Editing a nanobody against a PIN domain protein

The target was a PIN domain-containing protein from Methanobacteriaceae, possibly one domain of it: MIFIDASFIIALVLEKDEFHEKAVKLLSNIMTEDKIITMPMVVETINLIGSCNGGKVGVKIYEYIKDNYTIINYDKLLDESIIHFLKYDGTLSLADSTAVNVMKNQGISEIYSFDSDFDKVDGIIRVH

The starting nanobody, numbered sequentially rather than by an antibody scheme: EVQLVESGGGLVQAGGSLRLSCVASGIDLSFSIVAWYRQPPGNERDWVATIGFQSTSYADSVKGRFTVSRDNAKNTLYLQMNSLEPEDTATYYCWDILPFIWGQGTLVTVSS

Backbone model:
Amino acid sequence: MIFIDASFIIALVLEKDEFHEKAVKLLSNIMTEDKIITMPMVVETINLIGSCNGGKVGVKIYEYIKDNYTIINYDKLLDESIIHFLKYDGTLSLADSTAVNVMKNQGISEIYSFDSDFDKVDGIIRVH
Amino acid sequence: EVQLVESGGGLVQAGGSLRLSCVASGIDLSFSIVAWYRQPPGNERDWVATIGFQSTSYADSVKGRFTVSRDNAKNTLYLQMNSLEPEDTATYYCWDILPFIWGQGTLVTVSS
């Protein structure tokens, strides 16, 4: 199991993203893995892709995520995640804090992300 | 069934040109993200170019020499390779990024 950050999906989909080449090279690492993402991060990802490429592309990527990723969403997700948001003094967004919460609860050690803010989190390894 | 088939490889002298084709079936290339990759002999695959939803992107090593184009009526992607160098010797693949679909590849050999 691996965690996939919004920044990784965005880099894959936007061919002009500065991390596009790196994301495409890492695709072979994740092809056969169980890919985990939280619902708040899905919302963030689709909002950005839709604003860049339009609603039809946004819907296509939403369907890709739904079909290929395990989306984590439950009633207490944000209540649990706010603790990490506070611990890092808001330098991780609340959406990013949902990733930290799920990774710690499920024993996931690797996150695919181009966001260096995850480097401050004990017990996780950022793959970039 | 989804299928990508590359063709147009061969032997060419340094400074020459080749045009590779990638014919798709079972998918609509106009609504796909498709990349060209190459695998030099004995080396890992390198990204060459991506044709995305709005534009194209190129690796620095091929910028200005290689051009990607698309013929939507034929559902075909092209890679025009100019000013070829021996370092461009590789098997070239097209790849639909999201569903992880690879072609079988076409060999390009650039002689000095």

Every structure and every change in binding described here was predicted, not measured.

1. With Ser55Asp and Leu98Ile, the predicted interaction with the target was essentially unaffected. In the binder's CDR2, Ser55 had hydrogen-bonded to target Glu15 through both its backbone and its side chain. Asp55 kept only the backbone bond and lay against target Glu15 and Lys16. In CDR3, Ile98 held the old leucine's contact with target Tyr64 and also reached Ile61, as a similarly sized hydrophobic residue might. Elsewhere, binder Arg45 and Gln54 gained hydrogen bonds to target Ser28 and Glu15, respectively. Gains and losses may have cancelled, and the starting design remained the template.

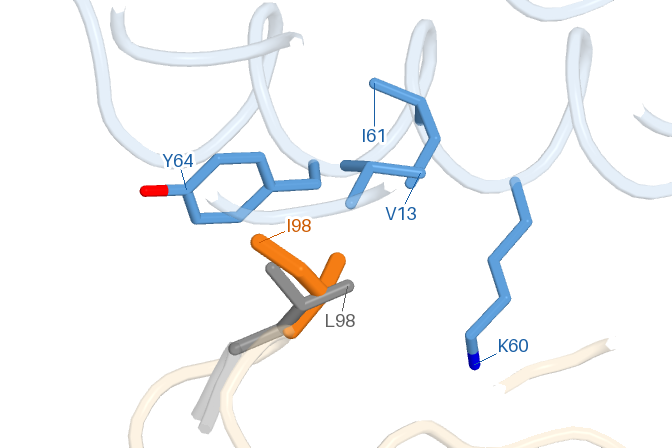
Leu98Ile near target Val13, Lys60, Ile61 and Tyr64, with the old side chain in gray, the new one in orange and target residues in blue. Throughout, dashed lines are the polar contacts of just the one model drawn; some don't hold up in repeat predictions, and the text doesn't count them.

2. Following Thr56Tyr and Leu98Trp, the modelled complex was less stable. Binder position 56 bonded to target Lys16 through its backbone both before and after, so the tyrosine ring added no contact. Trp98 stayed against target Tyr64, formed a backbone hydrogen bond to it and reached Tyr69. However, binder Phe31 lost target Val57, binder Phe53 lost target Lys60, and binder Gln54 lost its bond to the backbone of target Cys52. The extra bulk may have shifted the nanobody, though either edit could have been responsible. Neither was kept.

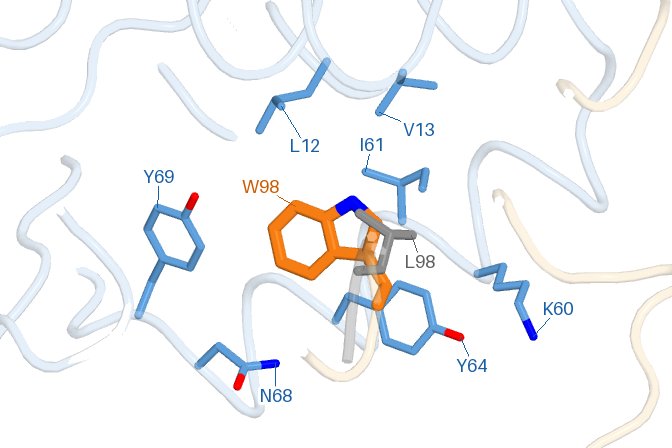
Leu98Trp with target residues including Ile61, Tyr64, Asn68 and Tyr69.

3. The model suggested that Ile33Leu tightened binding relative to the template. In CDR1, Ile33 had rested on target Val13, whereas Leu33 only grazed Leu12 and Val13. Binder Phe53 now reached Val13, while binder Tyr37 lost its hydrogen bond to the backbone of target Val24 and binder Ile97 lost target Leu27. These contacts did not readily explain the gain. Leucine branches farther from the backbone than isoleucine, which perhaps let its neighbours settle better on this hydrophobic patch. This mutant became the template.

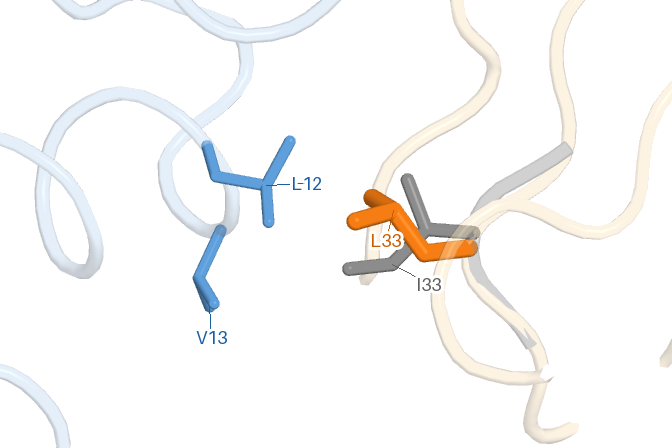
Ile33Leu beside target Leu12 and Val13.

4. Against the target, the mutant carrying Ser57Asn and Phe100Asp was predicted to perform on a par with the template. Like the serine before it, Asn57 in CDR2 hydrogen-bonded to the backbone of target Glu15 and lay against that residue, and it also touched Lys16. In CDR3, Phe100 had covered target Leu27, Ser28 and Met31, but Asp100 retained only Met31. Aspartate is a poor match for a largely hydrophobic surface, yet binder Trp95 picked up target Ser28 and Met31 and may have compensated. The template stayed as it was.

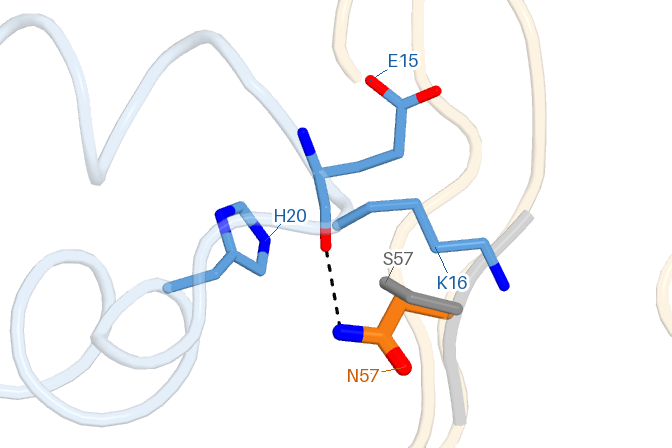
Ser57Asn near target Glu15, Lys16 and His20.

5. Under Ile97Met, the computed interaction was disfavoured. In CDR3, Ile97 had touched target Leu12, and the longer, more flexible methionine extended to Val24 and Leu27 as well. At the same time, binder Trp95 lost its contact with Val24. The new side chain seemed to compete with its neighbour for the same surface, so its wider reach may have been a poor trade. The edit was dropped.

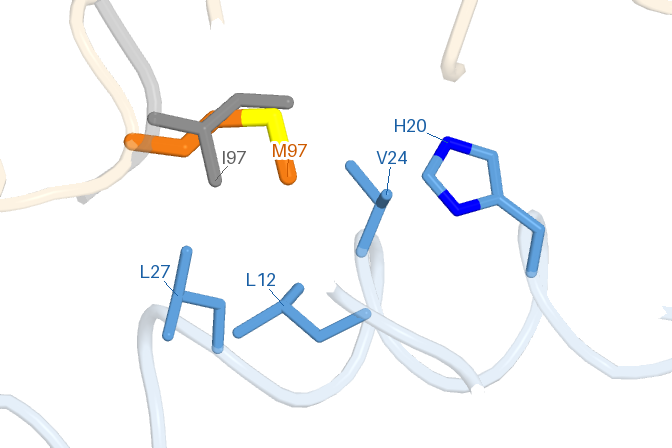
Ile97Met among target Leu12, His20, Val24 and Leu27.

6. Following Ser57Glu, the complex was predicted to be much less stable. Glu57 lay against target Glu15 and Lys16 but lacked the serine's hydrogen bond to the Glu15 backbone. Binder Thr56 also lost its bond to target Lys16, although binder Gln54 gained one to Glu15, and the contact with target Leu12 passed from binder Ile97 to Leu98. A charged glutamate cannot donate a hydrogen bond as serine or asparagine can, and here it also sat beside another negative charge. Both probably counted against it, and Ser57 stayed.

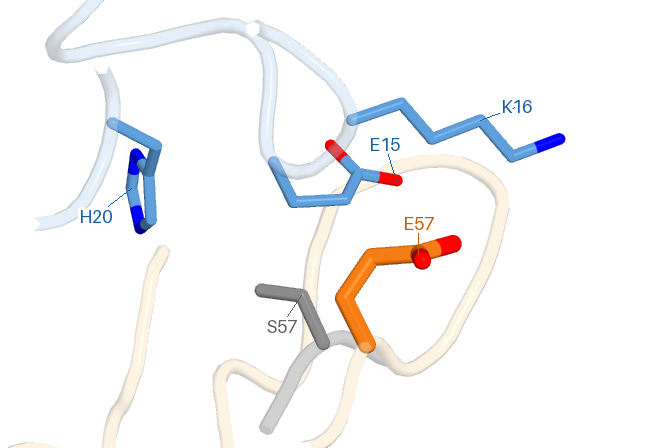
Ser57Glu alongside target Glu15, Lys16 and His20.

7. The modelling indicated that Thr50Asn greatly loosened binding compared with the template. Thr50, in CDR2, had nestled against target Glu15 and His20 and hydrogen-bonded to the histidine. The mutant could not be placed reliably on the target, so there were no new contacts to interpret. Asparagine is also polar, but it lacks threonine's methyl group and holds its bonding atoms farther out. The site may need threonine's particular shape, and the template kept it.

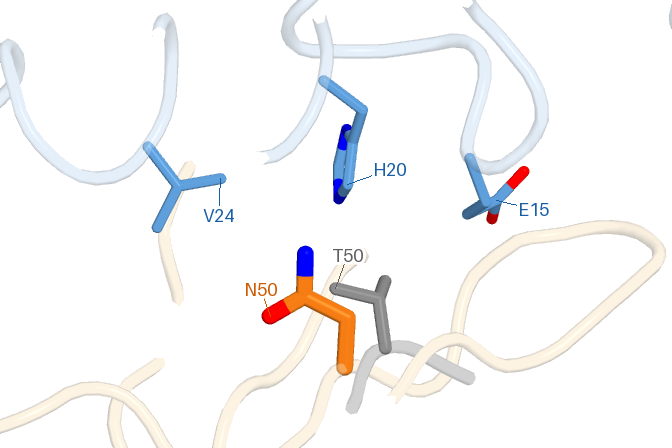
Thr50Asn with target Glu15, His20 and Val24.

8. The Thr50Arg and Leu98Tyr mutant was predicted to perform far worse than the template. Again no trustworthy binding arrangement emerged, leaving it unclear what replaced the contacts of binder Thr50 with target Glu15 and His20, or of binder Leu98 with target Tyr64. Arginine might look like a partner for Glu15, but it is far longer than threonine. Trouble at position 50 would fit the previous mutant, although the tyrosine could also have contributed. Both edits were discarded.

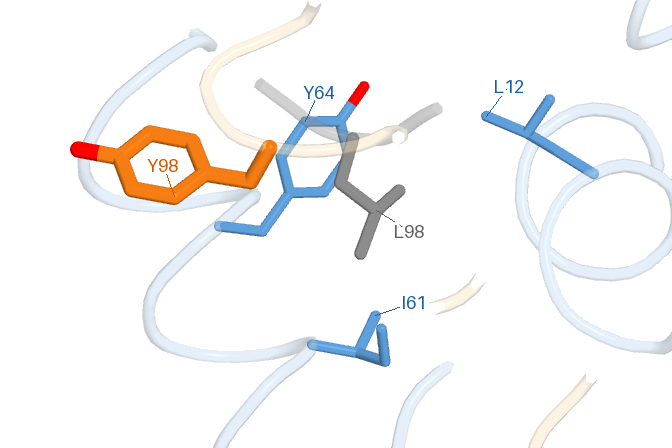
Leu98Tyr, with the mutant laid onto the template's pose, near target Leu12, Ile61 and Tyr64.

9. With Ser57Tyr, the predicted interaction was strongly disfavoured. The serine had bonded to the backbone of target Glu15, whereas the model found no dependable placement for the tyrosine mutant. Tyrosine has a hydroxyl too, but at the far end of a rigid ring. Together with the glutamate result, this suggested that binder position 57 needed a short side chain able to donate a hydrogen bond. The template was unchanged.

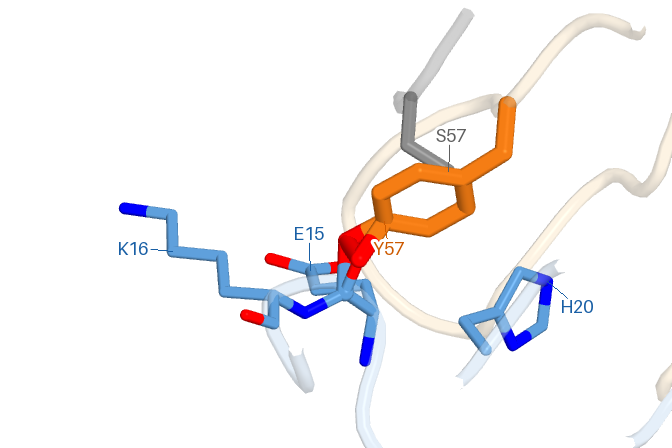
Ser57Tyr next to target Glu15, Lys16 and His20.

10. Following Ser55Gly and Ser57Asn, the modelled complex was more stable. Gly55 gave up the serine's side-chain hydrogen bond to target Glu15 but kept the backbone one, and Asn57 preserved the bond to the Glu15 backbone. Binder Gln54 added a backbone bond to Glu15, while binder Thr56 lost its bond to target Lys16. Glycine permits backbone angles that other residues resist, which may have helped CDR2 fit this target loop. Neither edit was tested alone, so the credit belonged to the pair, and both entered the template.

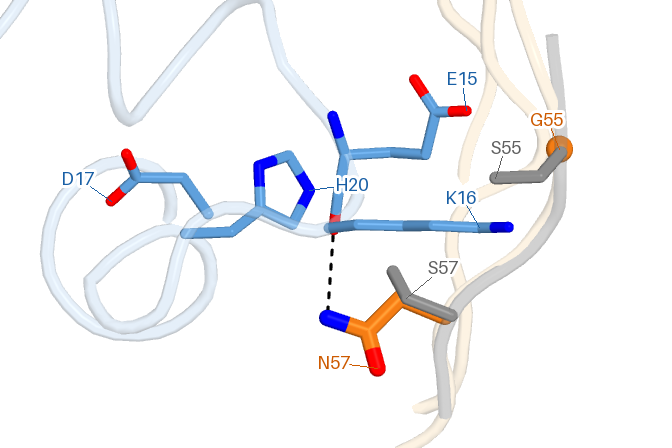
Ser55Gly and Ser57Asn beside target Glu15, Lys16, Asp17 and His20.

11. In the model, Leu33Ile with Leu98Phe loosened binding sharply relative to the template. The restored Ile33 rested on target Val13, which the leucine had only brushed, and Phe98 spread from target Tyr64 to Leu12 and Val13. Binder Tyr37 and Ile97 regained their original contacts with target Val24 and Leu27, respectively, and binder Trp47 reached Val24. However, binder Phe53 lost target Val13 and Lys60, and binder Trp95 lost Val24. Crowding around Val13 may have displaced Phe53, but the pair also undid an earlier favourable edit, so the phenylalanine could not take sole blame. Both leucines stayed.

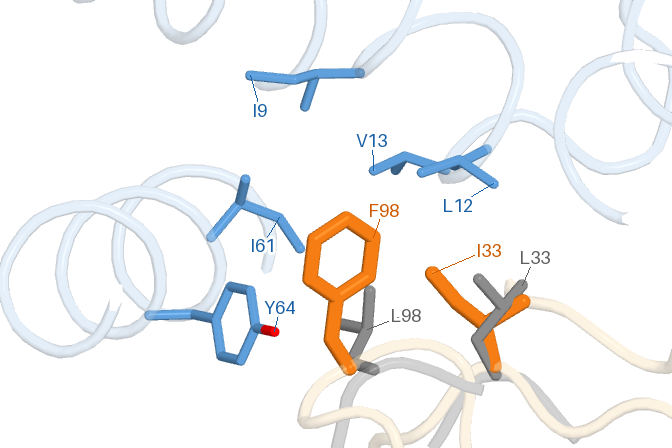
Leu33Ile and Leu98Phe among target Ile9, Leu12, Val13, Ile61 and Tyr64.

12. The Gly52Arg mutant was computed to perform much worse than the template. Gly52, in CDR2, had made only glancing contact with target Glu15. Arg52 hydrogen-bonded to the Glu15 backbone and leaned on target His20, while binder Leu33 and Asn57 gained target Val13 and His20, respectively. In exchange, binder Trp47 lost His20, binder Thr50 lost Glu15 and binder Phe53 lost target Lys60. The arginine probably wedged into space the interface needed for close approach, and it was not kept.

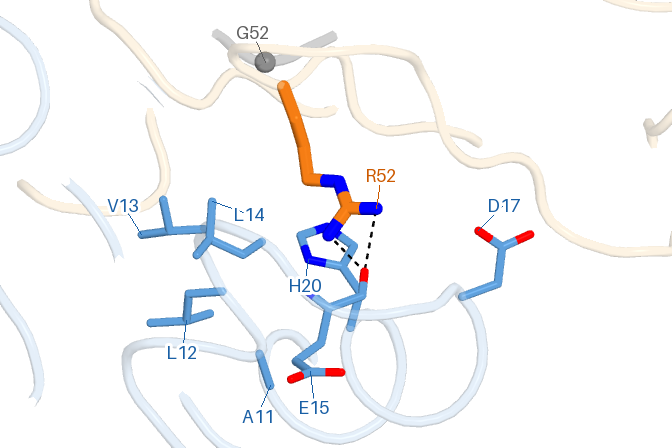
Gly52Arg with target residues including Val13, Leu14, Glu15, Asp17 and His20.

13. Under Gly55Arg, the predicted interaction was heavily disfavoured. Binder Gly55 had held target Glu15 through its backbone alone, and the arginine mutant had no reliable pose from which to read contacts. A positive charge might have attracted Glu15, but target Lys16 was next door, and so long a side chain may have suited this close approach poorly. Glycine remained in the template.

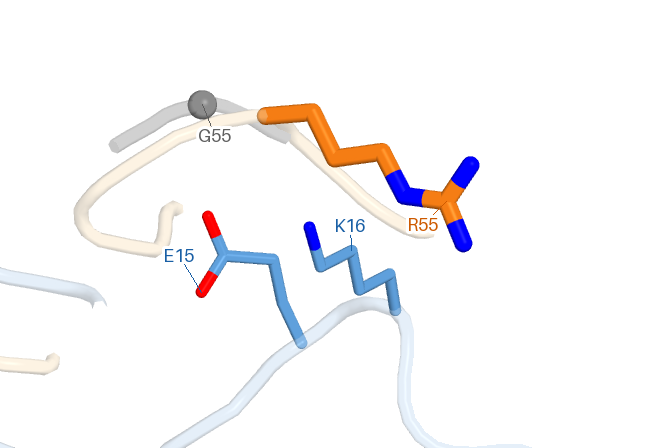
Gly55Arg near target Glu15 and Lys16.

14. Following Gly55His, the computed complex was far less stable. Binder His55 kept the backbone hydrogen bond to target Glu15 and added contact with Glu15 and Lys16. The contacts did not explain the drop, since Asp55 had made the same ones in the first mutant without an overall penalty. Size offered a possible reason: glycine, serine and aspartate had all been accommodated here, whereas the larger histidine and arginine had not. The edit was set aside.

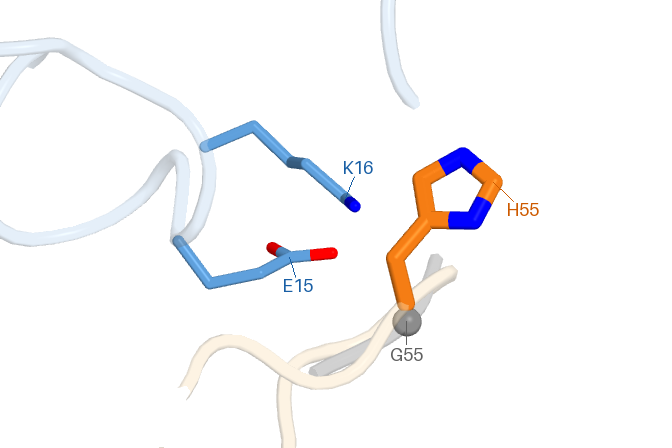
Gly55His beside target Glu15 and Lys16.

15. The modelled complex suggested that Ile97Phe loosened binding compared with the template. Phe97 kept the isoleucine's contact with target Leu12 and added Leu27. Binder Leu33, Trp47 and Gln54 gained target Val13, Val24 and Leu14, respectively, but binder Phe53 lost Val13 and Gln54 lost target Asn53. As with methionine at this position, binder Trp95 came away from Val24. Both replacements were hydrophobic, so shape was the likelier problem, and the compact isoleucine stayed.

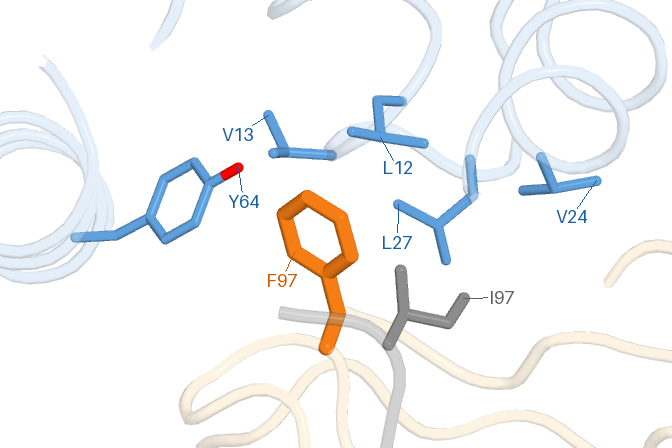
Ile97Phe among target Leu12, Val13, Val24, Leu27 and Tyr64.

16. Against the target, the Pro99Leu mutant was predicted to perform better than the template. Neither proline nor leucine at this CDR3 position touched the target consistently. The changes lay elsewhere: binder Leu33 took over target Val13 from binder Phe53, and binder Gln54 moved from target Asn53 to Leu14 and Glu15. Similar shifts had accompanied Ile97Phe, so they did not explain the gain by themselves. Removing proline's backbone constraint may have let CDR3 seat more comfortably. The edit was carried forward.

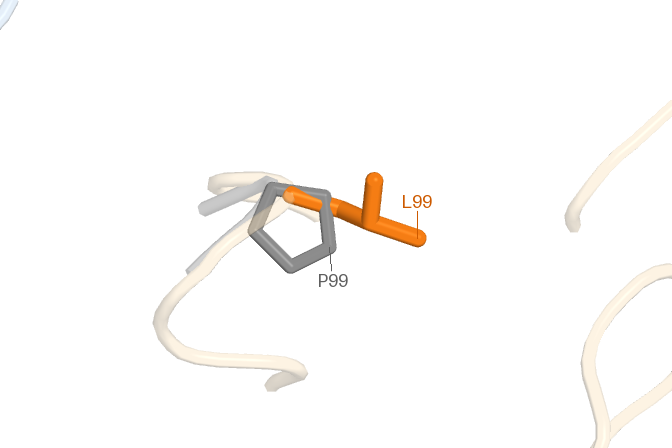
Pro99Leu, with no target residue close enough to be drawn.

The best design overall combined Ile33Leu, Ser55Gly, Ser57Asn and Pro99Leu. It was predicted to bind far better than the starting nanobody, with a confidently modelled interface.

Its sequence was: EVQLVESGGGLVQAGGSLRLSCVASGIDLSFSLVAWYRQPPGNERDWVATIGFQGTNYADSVKGRFTVSRDNAKNTLYLQMNSLEPEDTATYYCWDILLFIWGQGTLVTVSS

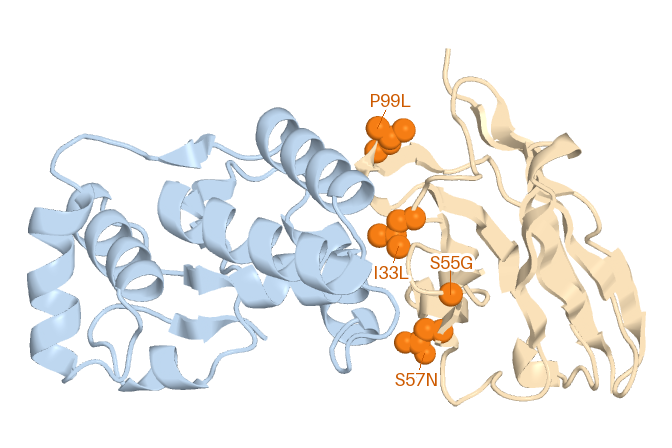
The final complex, with the target in pale blue, the binder in pale orange and side chains that differ from the start as orange spheres.

The predictions favoured a close, hydrogen-bonded fit of CDR2 to the target loop around Glu15. Binder Phe53, Gln54 and Gly55 bonded to Glu15 through their backbones, Asn57 bonded to the Glu15 backbone, and Thr50 engaged target His20. The preferred binder residues were threonine at 50, glycine at 52, a small residue at 55 and a short hydrogen-bond donor at 57, with Gly55 and Asn57 the best pairing tried. Long or bulky side chains at these positions fared badly in the models, as did even asparagine at 50.

On the target's helices, the predictions favoured well-fitted hydrophobic side chains. Binder Phe31 and Phe53 covered target Val57 and Lys60, while binder Trp47 met target His20, Glu21 and Val24, sharing the last with binder Trp95. Binder Phe100 lay on target Leu27 and Met31, though a double mutant tolerated its loss. The models preferred leucine at binder position 33 against target Val13, isoleucine at 97 against target Leu12, leucine or isoleucine at 98 against target Tyr64, and leucine over proline at 99. They argued against methionine or phenylalanine at 97 and, less certainly, aromatic rings at 98, where a longer reach tended to come at the expense of existing contacts.